# Reshaping a minibinder against an Actinomycetes serine/threonine-protein phosphatase

Target sequence: MSPLRIEVRAGAATHAGNLRSENQDAHLINPPVFLVADGMGGHASGREASELVAMAFDHRRWGQWVTPTTLKDATAAAAAAVGDLGRRVSGAPGSTLTGAGLAVHDDEPCWLIFNIGDSRTYLLRDEELEQVTVDHSQRQALMDAGLTSTAAAASAKRNVITQAIGGGLATDPELDLWMLPARPGDRVLLCSDGLSGEVSDPLIAVTLLSTPDPQAAAAALVAAAVAGAGRDNVTAVVVDAVLVEGHRSDQREWATDDTVDETTARLSGDTQPDLEVVP

Starting binder sequence: DRERLRRIADVIRRKMERYYDLVLDLADEYRDDLDRDFFDKLRRFDRDADEFARDFRSARGNEQFEDFIPESIEFIMLLDALESELQEIERRRR

The predicted pose of the binder on its target:
């Protein structure tokens, strides 16, 4: 049997927070797909929107693997459902979307990460936490224009997003995609901004490192956000790659035995994960 | 097991130290706008972090390493608070 395989363990936690009367976040654990959706809109319409997003992904028959095409189709279905809701209710219902899928690219098992909005997906690998997704937010736009992270945080209003599913924004939001080779021991975190807005990246990293069980890790992250100000709904999904069959060796692993003659290994290890999008 | 816990605690300690160095670099950038209260907090952090590092190096038994993880988290929360103060100073510069 030619074995491309990713075996995962996952856990999730969600909480309305200390200030909100309702939890408008939704999440999904349905291998090969995992997601968090942060609902927005008046009263209950945000919860309905995020639930419609989760349902659009849950109602599909995925098989073993996702593809860029099947994720785009599910996103289009989610957008249609939220659009229908928006025609029936006031309040401009909408939702973010951040997620991970198990995929194959160039005969290698991969994470296929996808995003619309300011919910986030992080990868913990080799004891380093990196944000994979790029926020669709005013803060991110300022950083892209050259401000430091500190200056952008000082200048941007929190909670201003620039793309979403529905919400009175652009009719066809762009689904961002990242294809990343998967490795044994990878830990993926999906979260709404109620987590990343309350818990710093260093604190996220140490919580994930110190909590081996993915359910306990998700619960610990949500508890940390609630123990702080807890201003918003907070949701975390943690997905561990416990077995990855068919992965290719890192060139860095080869080079540690003798000499380094491969420049591409340096690039893959130095920066944020590179995006490779298959149309 | 004891070896895995020691390794994880040491990784977390090194991340805390790296974060502290980043906060120091940011504080230097805003040096002229910082007040005495900020510098008092930073000196207190530095003393407490030095003591923590010495205690970690002398640690024995699993219970001590289990305690170091929550302690490291407390230090990271203090660094978060200091970084937030720097963000507020940048807001006032405008």
């Amino acid at each position: 049997m030619s074995p491309l395989r990713i075996e995962v363990r996952a856990g999730a936690a969600t909480h309305a927070g200390n200030l909100r009367s309702e939890n408008q976040d939704a999440h999904l654990i349905n291998p090969p797909v995992f997601l968090v959706a942060d609902g927005m809109g008046g009263h209950a319409s945000g919860r309905e929107a995020s639930e419609l997003v989760a349902m659009a992904f849950d109602h599909r028959r995925w098989g073993q693997w996702v593809t860029p095409t099947t994720l785009k189709d599910a996103t289009a279905a989610a957008a249609a459902a939220v659009g229908d809701l928006g025609r029936r209710v006031s309040g401009a219902p909408g939702s973010t979307l951040t997620g991970a899928g198990l995929a194959v690219h160039d005969d290698e098992p991969c994470w296929l990460i996808f995003n619309i909005g300011d919910s986030r997906t992080y990868l913990l690998r080799d004891e380093e936490l990196e944000q994979v997704t790029v926020d669709h937010s005013q803060r991110q736009a300022l950083m892209d224009a050259g401000l430091t992270s500190t200056a952008a945080a000082a200048s941007a209003k929190r909670n201003v997003i620039t793309q979403a599913i529905g919400g009175g924004l652009a009719t066809d939001p762009e689904l961002d995609l990242w294809m990343l080779p998967a490795r044994p021991g990878d830990r993926v975190l999906l979260c709404s901004d109620g987590l990343s807005g309350e818990v710093s990246d260093p604190l996220i990293a140490v919580t994930l490192l110190s909590t081996p069980d993915p359910q306990a890790a998700a619960a610990a992250l949500v508890a940390a956000a609630v123990a702080g100000a807890g201003r918003d709904n907070v949701t975390a999904v943690v997905v561990d790659a416990v077995l990855v069959e068919g992965h290719r060796s890192d060139q860095r692993e080869w080079a540690t035995d003798d000499t380094v003659d491969e420049t591409t290994a340096r690039l893959s290890g130095d920066t944020q994960p590179d995006l490779e999008v298959v149309p | 097991d004891r070896e895995r816990l020691r390794r994880i605690a040491d990784v977390i300690r090194r991340k805390m130290e790296r974060y502290y160095d980043l906060v120091l670099d940011l504080a230097d950038e805003y040096r002229d706008d910082l007040d005495r209260d900020f510098f008092d907090k930073l000196r207190r952090f530095d003393r407490d972090a030095d003591e923590f590092a010495r205690d970690f190096r002398s640690a024995r038994g699993n219970e001590q390493f289990e305690d170091f993880i929550p302690e490291s988290i407390e230090f990271i929360m203090l660094l978060d608070a200091l970084e937030s103060e720097l963000q507020e100073i940048e807001r006032r510069r405008r």

The target is a serine/threonine-protein phosphatase from Actinomycetes, possibly one domain of it. Its site includes an acidic pair (Glu127 and Glu128), a largely hydrophobic helix (Pro202, Leu203, Val206 and Leu209) flanked by Ser200 and Ser210, and a helical patch of small residues around Thr150 and Ala154. The 94-residue binder meets this surface with its first and third helices.

All structures and binding outcomes here are computed predictions, not experimental measurements. Each variant is made from, and compared with, the best design so far, called the parent.

## 1. Ile69Val + Leu86Glu

Predicted affinity falls sharply with Ile69Val + Leu86Glu, both in helix 3. In the parent, Ile69 grazes target Ser210 and Leu86 has no lasting target contact. The variant cannot be placed reliably on the target, so contacts do not reveal which replacement is responsible. Neither is kept.

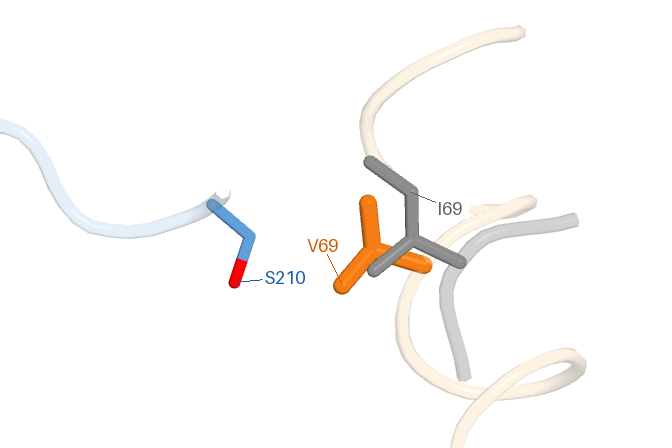
Ile69Val near target Ser210, with the old side chain in gray, the new one in orange and the target in blue. Each close-up shows one of several predicted models, with close polar atoms joined by dashes; the text follows the consensus of the predictions, so the two can differ.

## 2. Val11Arg

Val11Arg, in helix 1, brings a large predicted loss and is discarded. Val11 rests against target Glu127, where a positive charge might seem welcome, yet the arginine variant has no dependable bound arrangement. The position may lack room for so long a side chain.

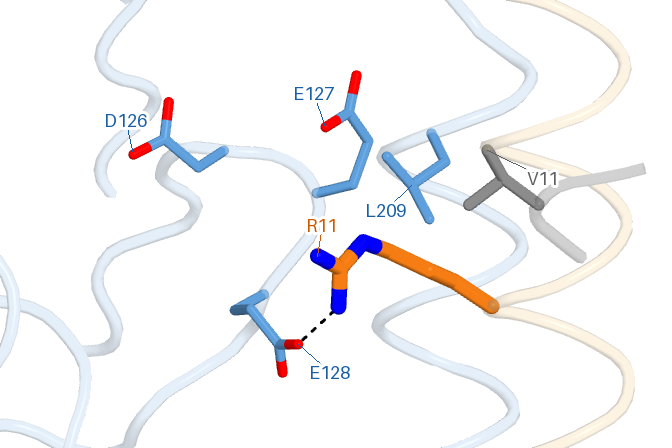
Val11Arg with target Asp126, Glu127, Glu128 and Leu209.

## 3. Leu22Glu + Met77Arg

The modelled interface improves with Leu22Glu + Met77Arg, and this variant becomes the parent. Position 22, in helix 1, has no persistent target contact before or after. In helix 3, Met77 brushes target Leu203, while Arg77 brushes both Leu203 and Ala224. Such faint contacts do not explain the gain or assign it to either replacement.

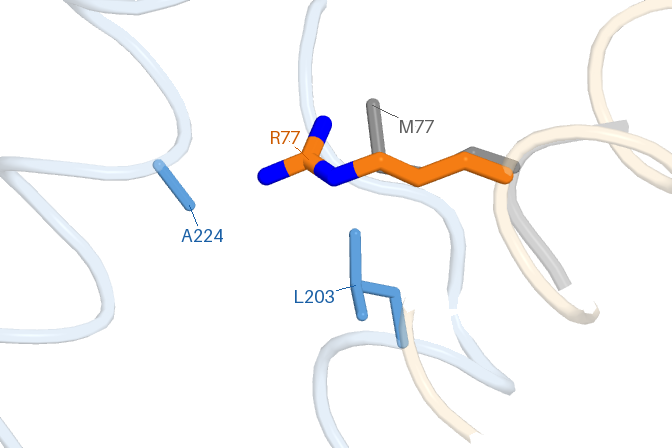
Met77Arg beside target Leu203 and Ala224.

## 4. Arg18Ser + Tyr19Thr

Arg18Ser + Tyr19Thr is expected to hurt binding, so the parent stays. Serine loses the salt bridge from Arg18 to target Glu128, and threonine only skims target Pro202, against which Tyr19 packs. Both new helix 1 side chains seem too short for their partners, although their separate costs are unknown.

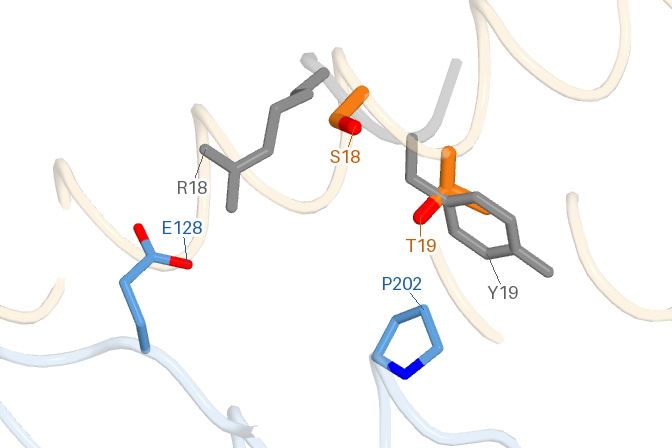
Arg18Ser + Tyr19Thr with target Glu128 and Pro202.

## 5. Val11Tyr + Glu90Ala

With Val11Tyr + Glu90Ala, the modelled interface deteriorates severely, and the pair is dropped. Tyrosine keeps valine's contact with target Glu127 and adds Glu128, Ala205 and Leu209. In helix 3, Glu90 lies against target Ala151 and Ala154, whereas alanine scarcely reaches Ala154.

The binder also shifts. Its Lys15 loses a hydrogen bond to the target's Glu127 backbone and its contact with Leu209, and its Arg18 loses the salt bridge to Glu128. Binder Leu26 now meets target Thr150, but binder Arg91 approaches the like-charged target Arg158. The bulky ring may push the binder out of register, though Glu90Ala could also contribute. Extra contacts at one residue need not benefit the whole interface.

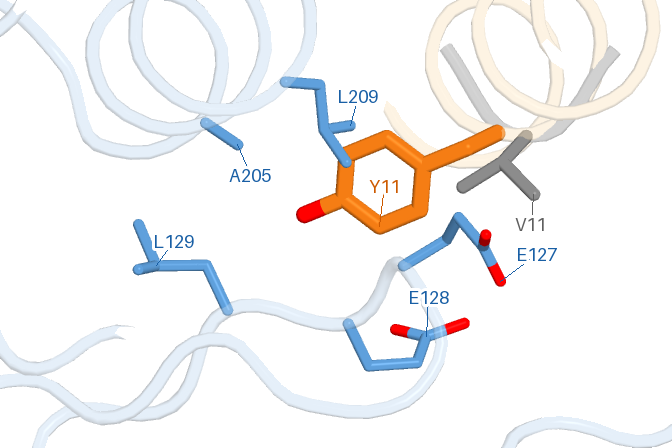
Val11Tyr, with the old binder laid onto the new pose, among target Glu127, Glu128, Leu129, Ala205 and Leu209.

## 6. Lys15Val + Arg94Gln

Predicted affinity rises with Lys15Val + Arg94Gln, and both are carried forward. In helix 1, Lys15 forms a salt bridge with target Glu128, hydrogen-bonds to the Glu127 backbone and touches Leu209. Valine gives these up and settles against target Pro202, while binder Val11 gains contact with Leu209.

At the binder's C-terminus, Gln94 retains arginine's hydrogen bond to target Ser155 and adds packing against Ala154 and Ser155. The new packing may outweigh the lost polar interactions, which must compete with water, but either replacement could supply the gain.

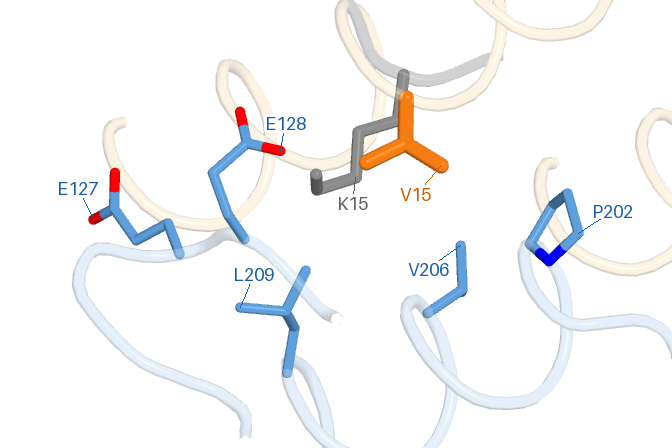
Lys15Val amid target Glu127, Glu128, Pro202, Val206 and Leu209.

## 7. Val11Ala

Val11Ala yields a predicted gain and joins the parent. Alanine preserves the contacts with target Glu127 and Leu209, and binder Ile8 and Ile12 now reach Leu209 too. A smaller side chain probably lets helix 1 sit closer, a reading that also fits the losses in the arginine and tyrosine variants.

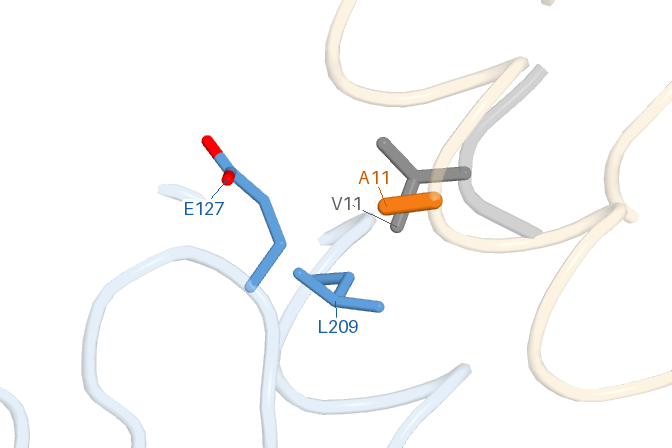
Val11Ala next to target Glu127 and Leu209.

## 8. Arg77Met

Predicted binding is essentially unchanged by the reversion Arg77Met, so Arg77 remains. Either side chain only grazes target Leu203. Elsewhere, binder Arg91 comes against target Lys157, adding packing but bringing like charges together. The indifference at position 77 hints that Leu22Glu matters more in variant 3, although the parent has since changed.

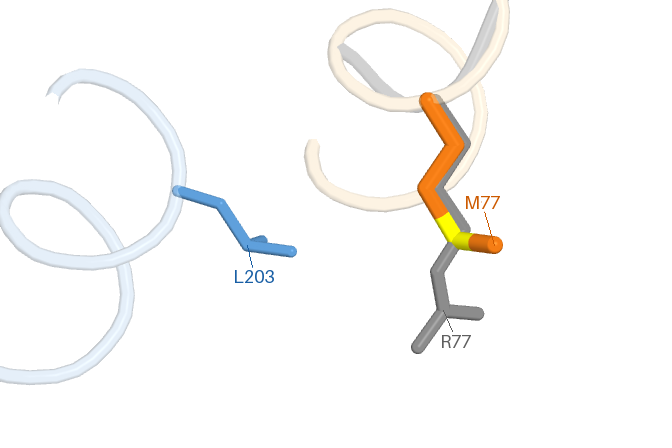
Arg77Met beside target Leu203.

## 9. Tyr20Phe + Ile76Gly

Tyr20Phe + Ile76Gly greatly reduces predicted binding and is rejected. Neither ring at position 20, in helix 1, holds a target contact. Ile76, in helix 3, covers target Pro202 and Leu203, while glycine retains only a trace of contact with Leu203. Binder Gln94 also loses its hydrogen bond to the target's Ala151 backbone and its packing against Ala154. Glycine is the likelier cause, since it removes hydrophobic surface and tends to destabilize helices.

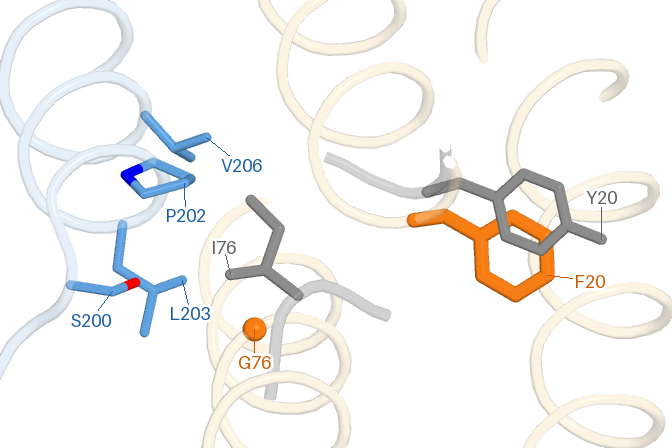
Tyr20Phe + Ile76Gly with target Ser200, Pro202, Leu203 and Val206.

## 10. Arg43Asp + Ile73Leu

Predicted affinity holds about level with Arg43Asp + Ile73Leu, and the parent is retained. The charge reversal in helix 2 involves no stable target contact. In helix 3, leucine keeps Ile73's contact with target Leu203 and adds Val206, suggesting that either hydrophobic isomer suits this spot.

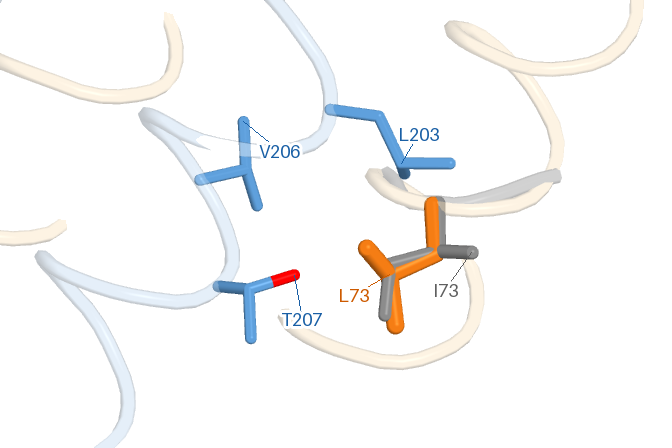
Ile73Leu near target Leu203, Val206 and Thr207.

## 11. Met16Leu

Met16Leu brings no clear predicted gain or loss and is not adopted. Neither residue consistently engages the target from this helix 1 position, and their similar size and hydrophobicity probably leave the fold undisturbed.

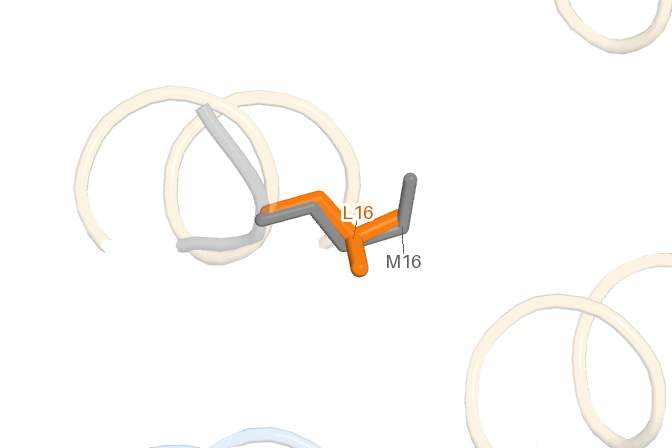
Met16Leu, with no target residue close enough to draw.

## 12. Phe56Tyr + Ile69Val

With Phe56Tyr + Ile69Val, predicted binding is about the same, so the parent stands. Position 56, in helix 2, has no regular target partner with either ring. Valine sits against target Ser210 just as isoleucine does, so the extra carbon appears dispensable here.

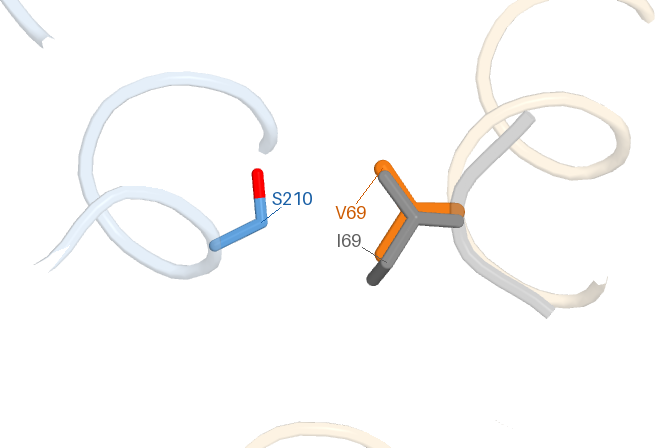
Ile69Val beside target Ser210.

## 13. Tyr20Phe + Ile69Val

Tyr20Phe + Ile69Val is expected neither to help nor to hurt appreciably, and is not kept. Position 20 still lacks a target partner, and position 69 still meets target Ser210. Tolerance of this pair points to Ile76Gly as the damaging replacement in variant 9. It also implicates Leu86Glu in variant 1, less securely because that parent differs.

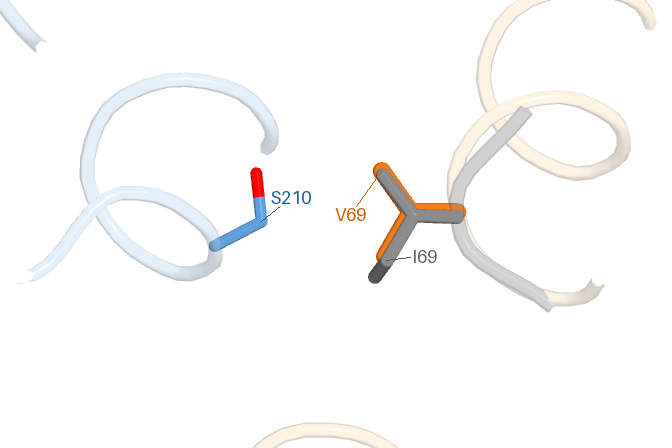
Ile69Val and the neighbouring target Ser210.

## 14. Arg4His + Asp80Tyr

Predicted affinity falls with Arg4His + Asp80Tyr, leaving the parent in place. In helix 1, histidine loses Arg4's glancing contact with target Pro212. In helix 3, tyrosine leans against target Ser200 but lacks the hydrogen bond that Asp80 makes to it. That missing bond is a plausible cause, though neither replacement is tested alone.

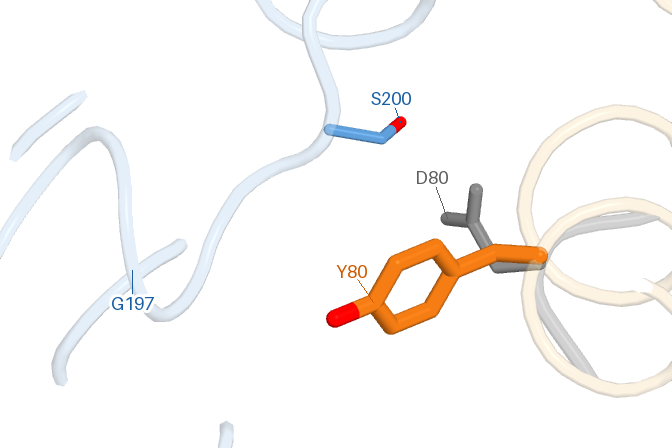
Asp80Tyr near target Gly197 and Ser200.

## The final design and what the target favors

The best design is variant 7, which carries Val11Ala + Lys15Val + Leu22Glu + Met77Arg + Arg94Gln. Its predicted binding is greatly improved over the start, and its interface is modelled with confidence.

Final binder sequence: DRERLRRIADAIRRVMERYYDEVLDLADEYRDDLDRDFFDKLRRFDRDADEFARDFRSARGNEQFEDFIPESIEFIRLLDALESELQEIERRRQ

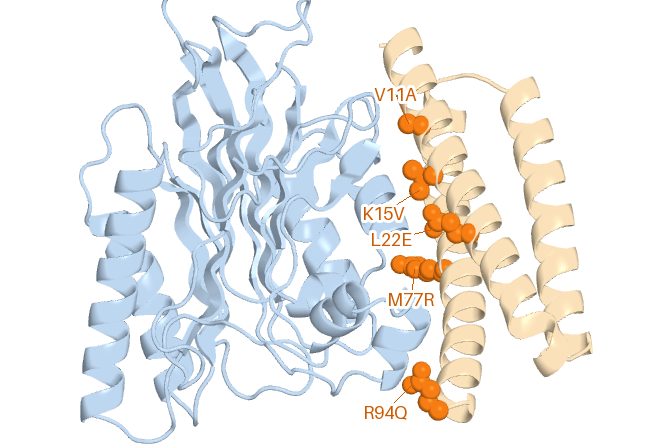
The final complex, with the target in pale blue, the binder in pale orange and side chains that differ from the start as orange spheres.

The predictions favor hydrophobic coverage of the target's Pro202, Leu203, Val206 and Leu209. Binder Ile8, Ile12, Val15 and Tyr19 supply it from helix 1, and Ile73 and Ile76 from helix 3. Position 11 does best with a small side chain, alanine, while leucine at 73 and valine at 69 appear tolerated.

Around this core, the favored design keeps a salt bridge from binder Arg18 to target Glu128 and a hydrogen bond from binder Asp80 to target Ser200. Its Tyr30, Glu90, Arg91 and Gln94 cover the target patch from Thr150 to Ser155, with glutamine adding hydrogen bonds.

The predictions argue against bulk at binder position 11. From paired replacements, they also caution against glycine at 76, shortening 18 and 19 together, tyrosine at 80 and possibly glutamate at 86.